Antibody replacements against a Burkholderia phage tail protein

Target, a Burkholderia phage tail protein: MNKEQIFAAITPATHQEPIKALGGAKLRFKELSGDARESLTRNMGDDFSNARFEALVVVSTVVDDRDNPMFTLDDVAALRKSRATAISEMAAVSMRINNIGAAAEADAAKN

Starting antibody Fv: VH: QVQLQESGPGLVKPSETLSLTCTVSGSSISSYYWHWVRQPPGKGLEGLGVINSRGKAFYNSALMSRVTISKDNSKSQVSLKMSSLTAADTAVYYCARTFGPSYMDVWGQGTTVTVSS VL: DIQMTQSPSSLSASLGDRVTISCSASQGIGLYLNWYQQKPDGTVKLLIYYAKYLQSGVPSRFSGSGSGTDYTLTISSLQPEDIATYYCQQFDDPVYTFGGGTKLEIK

Structure prediction before any mutation:
Amino acid sequence: MNKEQIFAAITPATHQEPIKALGGAKLRFKELSGDARESLTRNMGDDFSNARFEALVVVSTVVDDRDNPMFTLDDVAALRKSRATAISEMAAVSMRINNIGAAAEADAAKN
Amino acid sequence: QVQLQESGPGLVKPSETLSLTCTVSGSSISSYYWHWVRQPPGKGLEGLGVINSRGKAFYNSALMSRVTISKDNSKSQVSLKMSSLTAADTAVYYCARTFGPSYMDVWGQGTTVTVSS
Amino acid sequence: DIQMTQSPSSLSASLGDRVTISCSASQGIGLYLNWYQQKPDGTVKLLIYYAKYLQSGVPSRFSGSGSGTDYTLTISSLQPEDIATYYCQQFDDPVYTFGGGTKLEIK
């Protein structure tokens, strides 16, 4: 496997997923890069709010048909005022797709 | 791989201060929240507190007068201090990691602390 | 701090049985509840997050339900490797609190 093939294989992928709270409408969720993960953590600051965390997860992962961010940090306040179940569902899908957890990092460390 | 390793004294006397260290390898310490959790013999899990990525800590209200959690990013260490120990503080002590306010995705192996005269 | 009450404290069931474990919170916690499995050797792993979403690598026989204050973990067909103690845990508050645990044994 050459350098180009490696970079293609590790490029953040986009996944299309139905969202029940949106009547089954499909949204596009992009895998977090290392930079995106660090940015999300920085933007949490000292806040322990689940609403803020979920909004930041949505901003960091939901993309349009051209893989551009659907939302920006300016949208966090509006997302936090939206239907909580809808935002939580979107965040849960993002977390599943991104394997946010030790298992993914442990596997990478072994390889 | 991410590894959390707790260390400290196995036996301490009542009224003394417990000092435990969680050494983190394979993970950024500054990008995660760090928890201490204990389990008395034959009993359930009890959260002691959390420190966020910026160093702000929150503590279990029943223990907050006796517990301090801190971290040292340069040493990749998270620390627990607990004062005024009694036999009720005998437990296995774990450190654990979360990404933001979520679930504990990595746990240490735990270290046994016995508080006895 | 938010109190989590878990029942039963112990449970004995046969292979293939449907097993249900209950958890209730002292106040509404929405979907901010996780379920963990602690094996006899002491290792702990996440099963369910946000009350109902299955963690990667967890068998589909596990499911979670509930919202508000009352939550349920279900194992649809008990397997030998499911011998463990199960804990619910809330994260609506920065200080995470756990249920008292349910020790599951196979008859």
């Amino acid at each position: 496997m050459n350098k180009e093939q490696i970079f293609a294989a590790i490029t953040p992928a986009t996944h299309q997923e139905p969202i029940k709270a949106l009547g089954g409408a499909k949204l596009r969720f992009k895998e977090l890069s290392g930079d995106a993960r660090e940015s999300l953590t920085r933007n949490m600051g000292d806040d322990f709010s689940n609403a803020r965390f979920e909004a930041l997860v949505v901003v960091s992962t939901v993309v349009d048909d051209r893989d551009n961010p659907m939302f920006t940090l300016d949208d966090v306040a509006a997302l936090r005022k939206s239907r909580a179940t809808a935002i939580s569902e979107m965040a849960a899908v993002s977390m599943r797709i991104n394997n946010i957890g030790a298992a993914a990092e442990a596997d990478a460390a072994k390889n | 791989q991410v590894q959390l390793q707790e260390s400290g004294p196995g036996l301490v006397k009542p009224s003394e201060t417990l000092s435990l260290t969680c050494t983190v390898s394979g993970s950024s310490i500054s990008s995660y929240y760090w928890h201490w959790v204990r389990q008395p013999p034959g009993k359930g899990l009890e959260g002691l507190g959390v420190i966020n990525s910026r160093g702000k800590a929150f503590y279990n209200s029943a223990l907050m007068s006796r517990v301090t959690i801190s971290k040292d990013n340069s040493k990749s260490q998270v620390s627990l201090k607990m004062s005024s120990l009694t036999a009720a503080d005998t437990a296995v002590y774990y450190c654990a990691r979360t990404f933001g306010p979520s679930y504990m995705d990595v746990w240490g192996q735990g270290t046994t602390v016995t508080v006895s005269s | 701090d938010i109190q989590m009450t878990q029942s039963p404290s112990s449970l004995s069931a046969s292979l293939g049985d449907r097993v249900t474990i209950s958890c209730s919170a002292s106040q509404g916690i929405g979907l901010y509840l996780n379920w963990y499995q602690q094996k006899p050797d002491g290792t702990v792993k996440l099963l369910i997050y946000y009350a109902k979403y299955l963690q990667s690598g967890v068998p589909s026989r596990f499911s979670g339900s509930g919202s508000g204050t009352d939550y349920t973990l279900t194992i649809s067909s008990l397997q030998p490797e499911d011998i463990a103690t199960y804990y619910c845990q809330q994260f609506d508050d920065p200080v995470y609190t756990f249920g008292g645990g349910t020790k599951l044994e196979i008859k």

The site combines helical faces (R37 to M44, N50 to V57, T85 to R96) with two loops (G45 to S49, N99 to G101). Heavy-chain residues carry H:, light-chain residues carry L:, and target residues have no prefix; numbering is sequential along each chain. All structures and binding outcomes here are computational estimates, and none has been measured. Each trial is compared with the template, the best design so far, which changes only when a trial improves on it.

1. Q: H:F58 in CDR-H2 rests against F48. Does H:F58A give the target a stronger partner than the template? A: No, an equivalent one is predicted. Alanine still reaches F48, and although H:N52 loses its hydrogen bond to D46, H:P101 gains contact with N50. The ring seems dispensable, perhaps because several other residues surround F48.

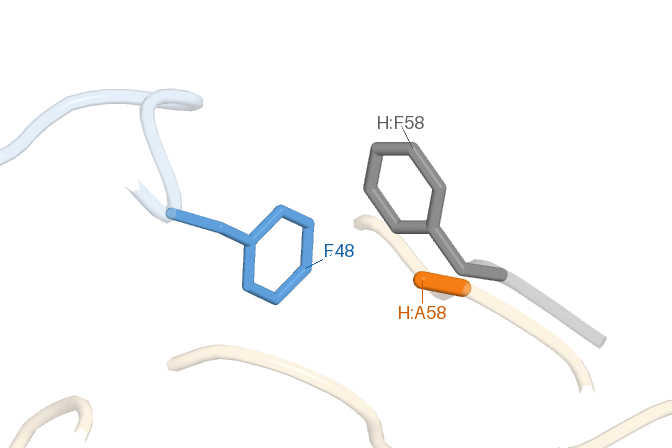
H:F58A beside F48, with the old side chain gray, the new one orange and the target blue. Dashes in these pictures mark polar contacts in a single prediction; the text goes by what most predictions agree on, which may be fewer bonds.

2. Q: In CDR-H3, H:R97 grazes G101, while H:P101 lies against M44, F48 and F53. Does H:R97Y with H:P101E represent an improvement? A: No, a predicted regression. The tyrosine finds no steady contact, and the glutamate bonds to the S49 backbone but loses M44. A charge probably suits this hydrophobic patch poorly, though either replacement could be responsible.

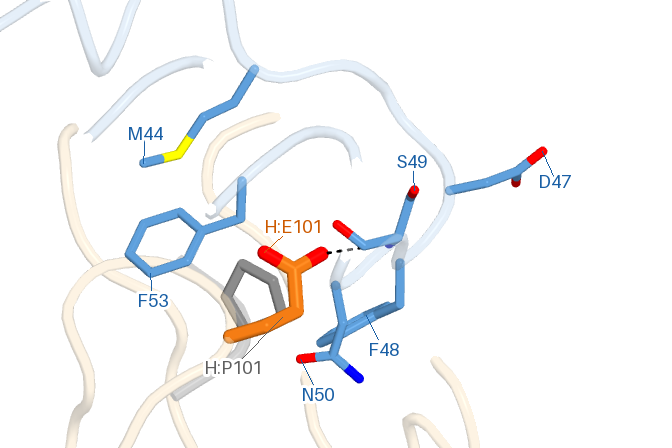
H:P101E with M44, F48, S49 and F53.

3. Q: H:G100 in CDR-H3 only brushes F53. Would H:G100S make binding worse or better? A: Worse, by prediction. Serine presses against F53 but gains no hydrogen bond to the target. Its hydroxyl may be shedding water in nonpolar surroundings with little in return.

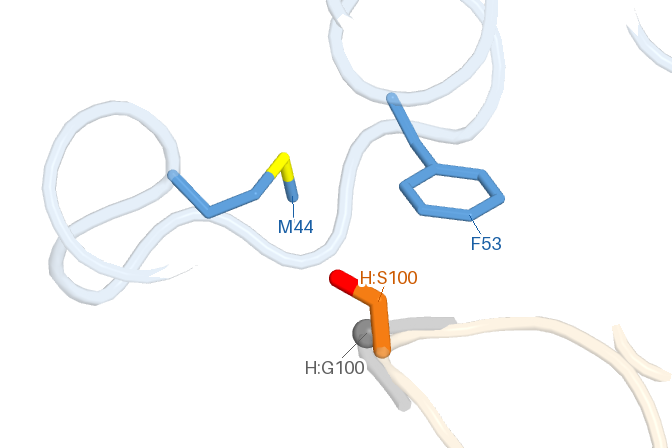
H:G100S near M44 and F53.

4. Q: H:S30 in CDR-H1 makes glancing contact with T41. Is H:S30T likely to gain or lose affinity? A: Likely neither; predicted affinity holds. Threonine stays just as peripheral, so its extra methyl group apparently has nothing to cover.

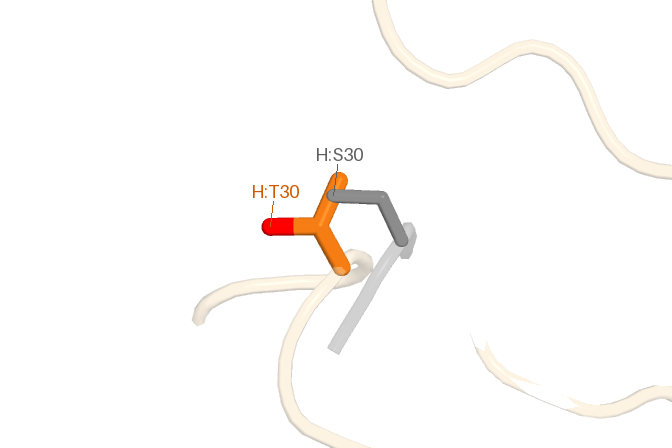
H:S30T, with no target residue close enough to be drawn.

5. Q: H:F99 in CDR-H3 contacts R37, L40, F53 and I100, and L:Q55 in CDR-L2 skims I100. If H:F99W and L:Q55F were the only differences, would binding remain the same? A: No, it is predicted to increase, and the pair enters the template. Tryptophan gives up R37 but adds L32 and V57, while phenylalanine settles against I100 and G101. Both plausibly bury more nonpolar surface, and their contributions cannot be separated.

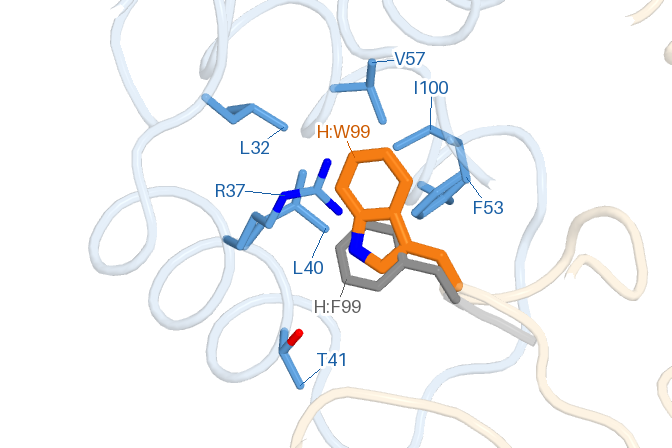
H:F99W among L32, R37, L40, F53, V57 and I100.

6. Q: The framework residue L:Y49 lies against A92 and M95 and hydrogen-bonds to the A92 backbone. Does L:Y49L bring about stronger binding? A: No, predicted binding weakens. Leucine keeps both nonpolar contacts but cannot make the hydrogen bond, which suggests that a polar tip reaching this helix matters.

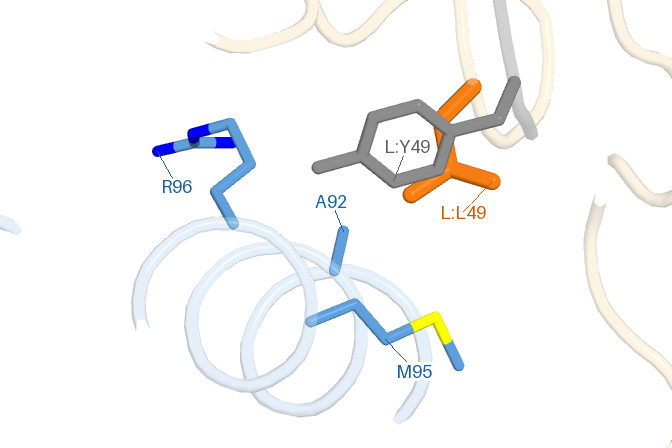
L:Y49L beside A92, M95 and R96.

7. Q: L:Y32 in CDR-L1 touches N50 and hydrogen-bonds to E54. Does L:Y32R give the target a stronger partner? A: Yes, a stronger one is predicted, and this becomes the template. Arginine keeps N50 and forms a salt bridge with E54; pairing opposite charges is the likely benefit. Elsewhere, H:V50 and H:N52 regain F48, and L:Y49 lets go of A92.

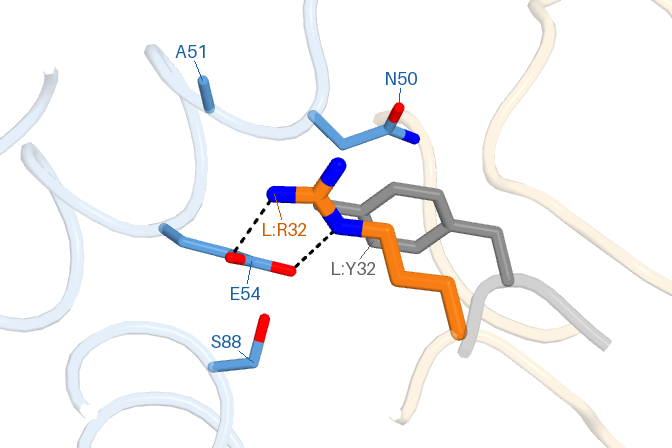
L:Y32R with N50, A51, E54 and S88.

8. Q: H:A57 in CDR-H2 sits at the fringe of F48. Is H:A57Y an improvement? A: No, modelled binding is neither better nor worse. Tyrosine engages F48 no more than alanine does, so its bulk probably lies outside the interface.

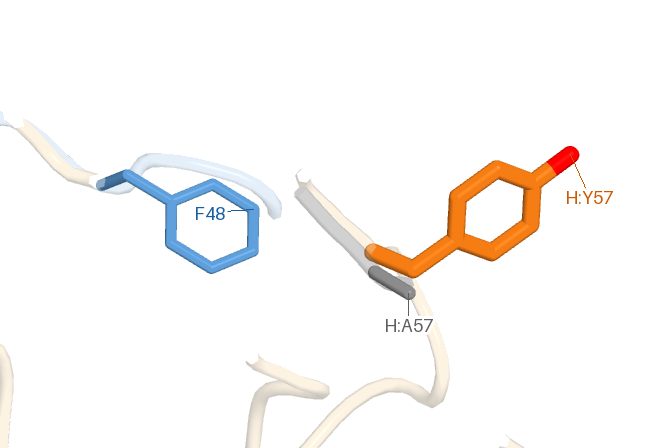
H:A57Y near F48.

9. Q: L:R32 contacts N50 and pairs with E54, while the backbone of L:F91 in CDR-L3 hydrogen-bonds to N50. Would L:R32A with L:F91W be worse or better? A: Far worse, by prediction. Alanine loses the salt bridge, and tryptophan leans on N50 without the backbone bond. A new bond from L:D92 to N50 does not compensate. The lost charge pair is a likely cause, but the bulkier ring may share the blame.

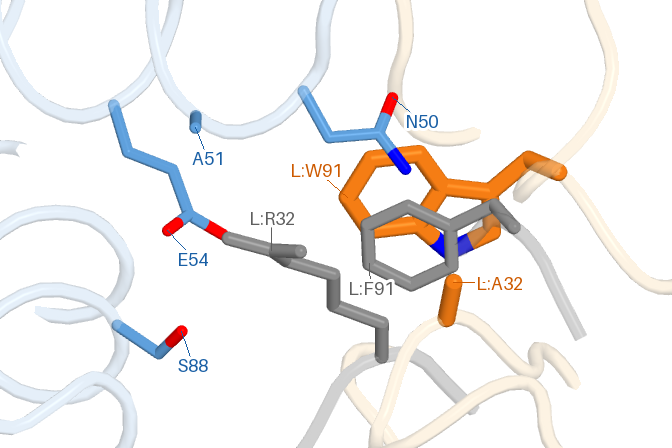
L:R32A and L:F91W with N50, A51, E54 and S88.

10. Q: L:Y49 now rests against R96 and hydrogen-bonds to its backbone. Is L:Y49R likely to gain or lose affinity? A: Likely neither; computed affinity holds. Arginine touches R96 and bonds to the A92 backbone. Unlike leucine, it preserves a polar link to the helix, which may offset placing its positive charge near R96.

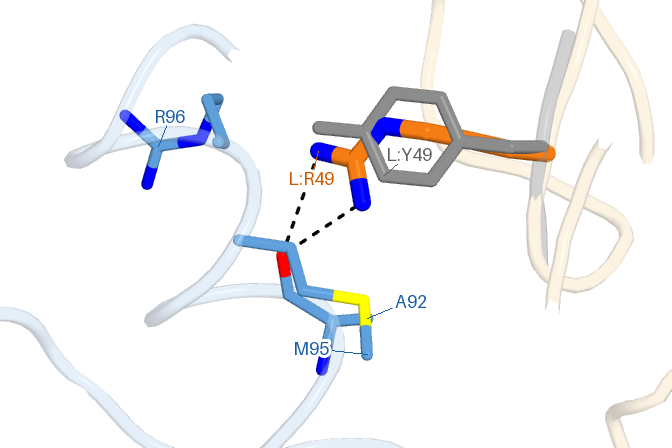
L:Y49R beside A92, M95 and R96.

11. Q: L:Y53 in CDR-L2 covers A92, V93 and R96. With L:Y53F as the only difference, would binding remain the same? A: No, it is predicted to increase, so the template takes this replacement. Phenylalanine covers the same residues, while H:Y103 gains contact with I100 and a bond to its backbone. Dropping a hydroxyl that has no target partner may help, though the local contacts alone do not explain the gain.

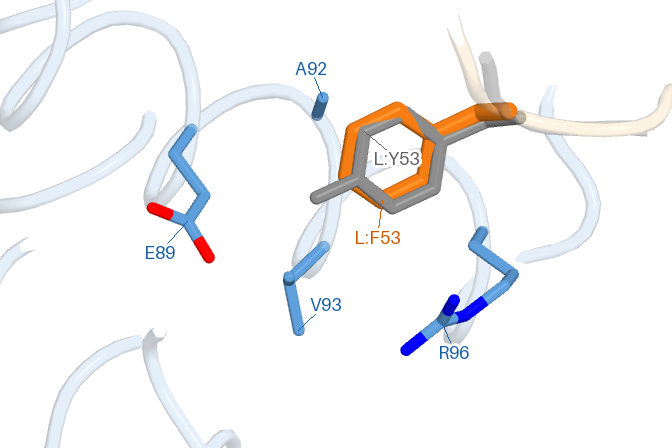
L:Y53F with E89, A92, V93 and R96.

12. Q: L:Y50 in CDR-L2 hydrogen-bonds to E54 and touches S88, A92 and M95, while L:P94 in CDR-L3 meets F48. Does L:Y50W with L:P94I bring about stronger binding? A: No, predicted binding weakens sharply. Tryptophan loses the E54 bond and the M95 contact. Isoleucine still meets F48, but H:V50 and H:N52 leave it, and H:Y33 loses its bond to the D47 backbone. Either disturbance could account for the drop.

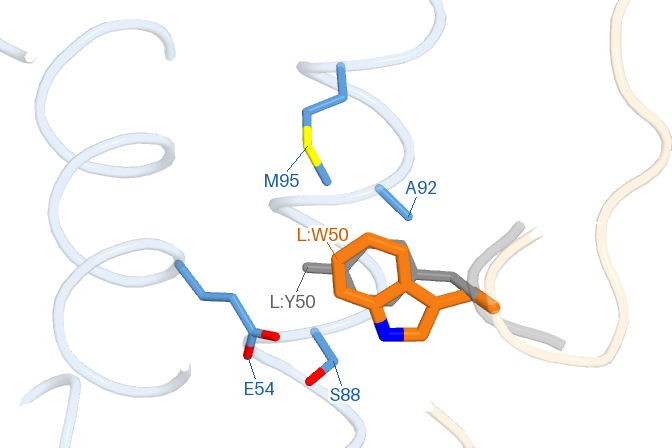
L:Y50W with E54, S88, A92 and M95.

13. Q: H:G26 in CDR-H1 has no steady target contact, and H:G100 only brushes F53. Does H:G26V with H:G100M give the target a stronger partner? A: No, an equivalent one is predicted. Valine stays clear of the target, while methionine reaches L40, T41, M44 and F53. Two light-chain contacts, to M95 and the R96 backbone, are lost, perhaps cancelling any gain. Methionine evidently fits, so serine's earlier cost more likely reflects polarity than crowding.

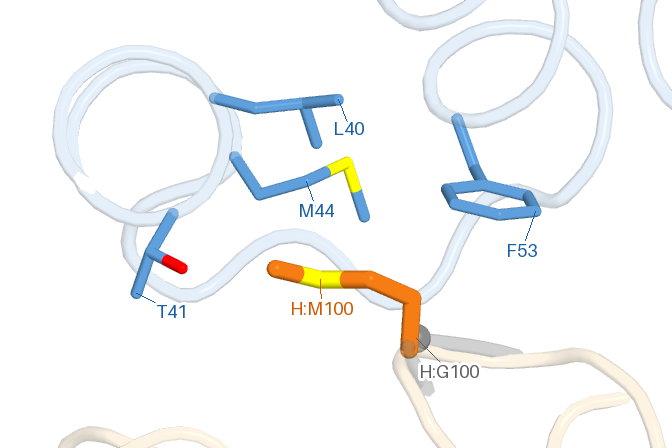
H:G100M among L40, T41, M44 and F53.

14. Q: H:R54 in CDR-H2 lies along G45 and D46. Does H:R54Y represent an improvement? A: No, predicted binding is neither better nor worse. Tyrosine keeps both contacts and adds T41. The arginine's starting salt bridge to D46 is already absent from this template, which may be why its charge is expendable.

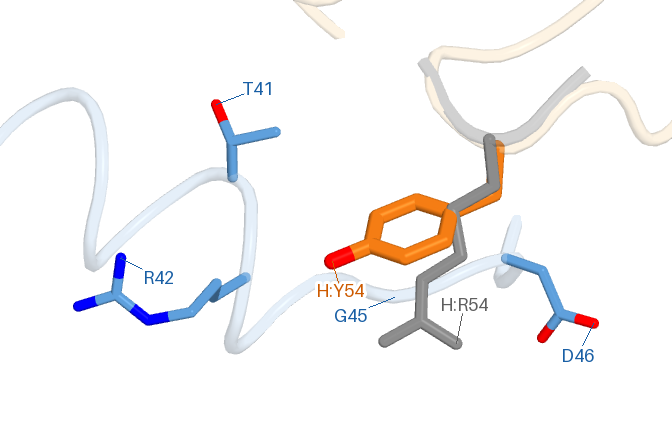
H:R54Y with T41, R42, G45 and D46.

15. Q: L:R32 touches N50 and pairs with E54, and L:Y49 holds R96 and its backbone. Would L:R32W with L:Y49L be worse or better? A: Far worse, by prediction. Tryptophan keeps N50 but offers E54 only a neutral hydrogen bond, leucine has no steady contact, and L:L31 slips off S88 and E89. L:Y49L alone is unfavorable on an earlier template, and losing the salt bridge probably deepens the loss.

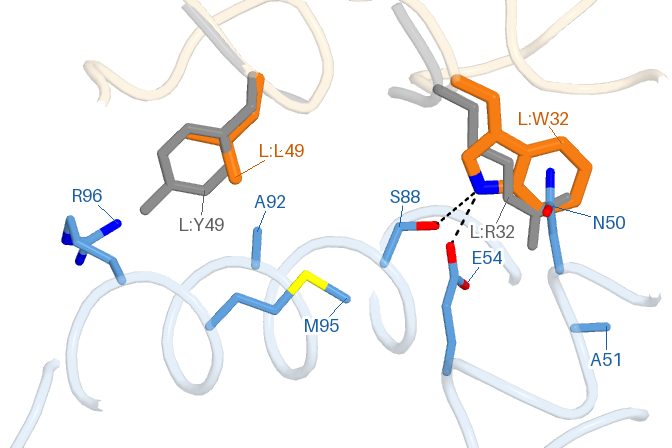
L:R32W and L:Y49L with N50, E54, A92, M95 and R96.

16. Q: L:F53 covers A92, V93 and R96. Is L:F53S likely to gain or lose affinity? A: It is predicted to lose affinity. Serine only grazes A92, and H:Y103 loses its nonpolar contact with I100. Together with the tyrosine comparison, this suggests that the helix face prefers a broad, hydrophobic side chain.

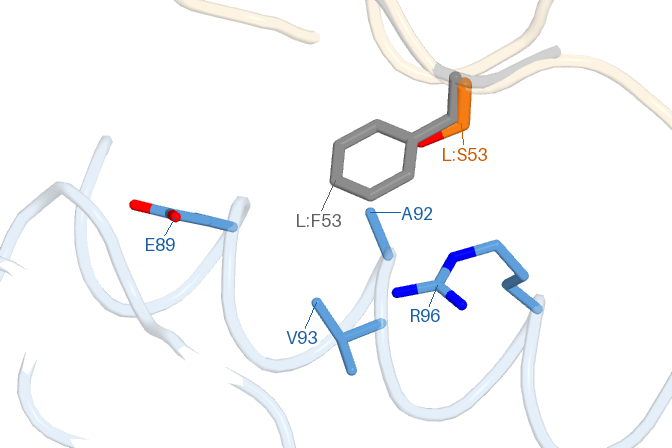
L:F53S with E89, A92, V93 and R96.

17. Q: L:F55 rests against G101. With L:F55Y as the only difference, would binding remain the same? A: Yes, it is predicted to stay about level. Tyrosine keeps G101, touches A103 and bonds to the backbones of A102 and A103, while L:Y49 loses its bond to R96. That trade may explain why the new bonds bring no net gain.

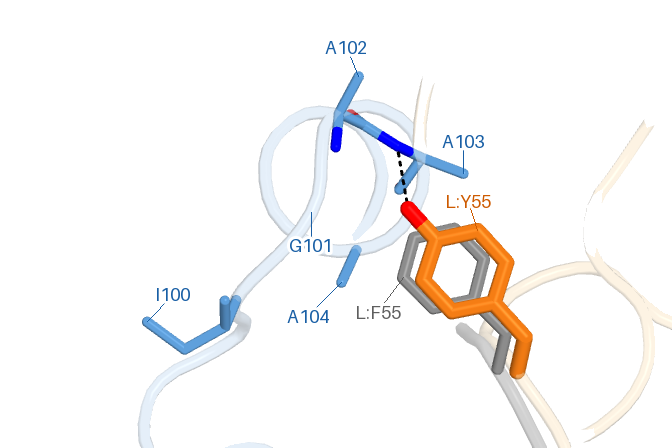
L:F55Y with I100, G101, A102, A103 and A104.

The best design overall is the template from trial 11, carrying H:F99W, L:Y32R, L:Y53F and L:Q55F. Its interface is modelled with confidence, and it is predicted to bind far better than the starting antibody.

Final sequence: VH: QVQLQESGPGLVKPSETLSLTCTVSGSSISSYYWHWVRQPPGKGLEGLGVINSRGKAFYNSALMSRVTISKDNSKSQVSLKMSSLTAADTAVYYCARTWGPSYMDVWGQGTTVTVSS VL: DIQMTQSPSSLSASLGDRVTISCSASQGIGLRLNWYQQKPDGTVKLLIYYAKFLFSGVPSRFSGSGSGTDYTLTISSLQPEDIATYYCQQFDDPVYTFGGGTKLEIK

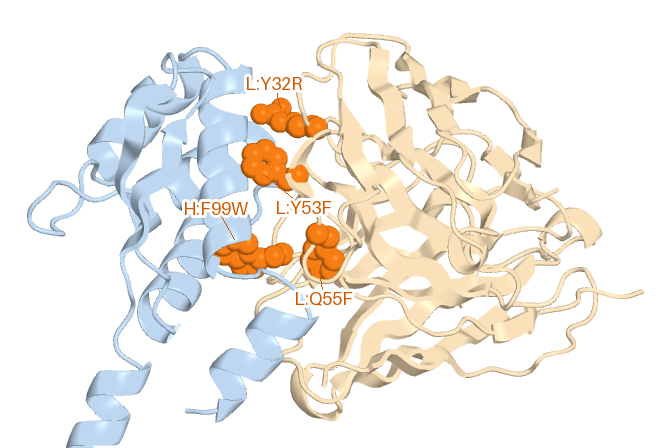
The final complex, with the target pale blue, the binder pale orange and the side chains that differ from the start shown as orange spheres.

For this target, the predictions favor nonpolar coverage anchored by a few well-placed polar groups. H:W99 fills the hydrophobic patch of L32, L40, F53, V57, M95 and I100, and L:F55 lies against G101, although these two are supported only as a pair. L:F53 covers A92, V93 and R96, where a plain aromatic ring does best. The polar anchors are a positive charge at L:32 facing E54, a tyrosine at L:50 bonding to the same glutamate, and a long hydrogen-bond donor at L:49, tyrosine or arginine, reaching the helix backbone. H:P101 and the residues around F48 complete the interface.

The predictions argue against serine at H:100 or L:53 and leucine at L:49. On the evidence of paired replacements only, they also discourage removing the charge at L:32, putting glutamate at H:101 and crowding L:50 or L:91 with tryptophan. The replacements tried at H:30, H:54, H:57 and H:58 change little, and extra contacts alone do not reliably raise predicted affinity.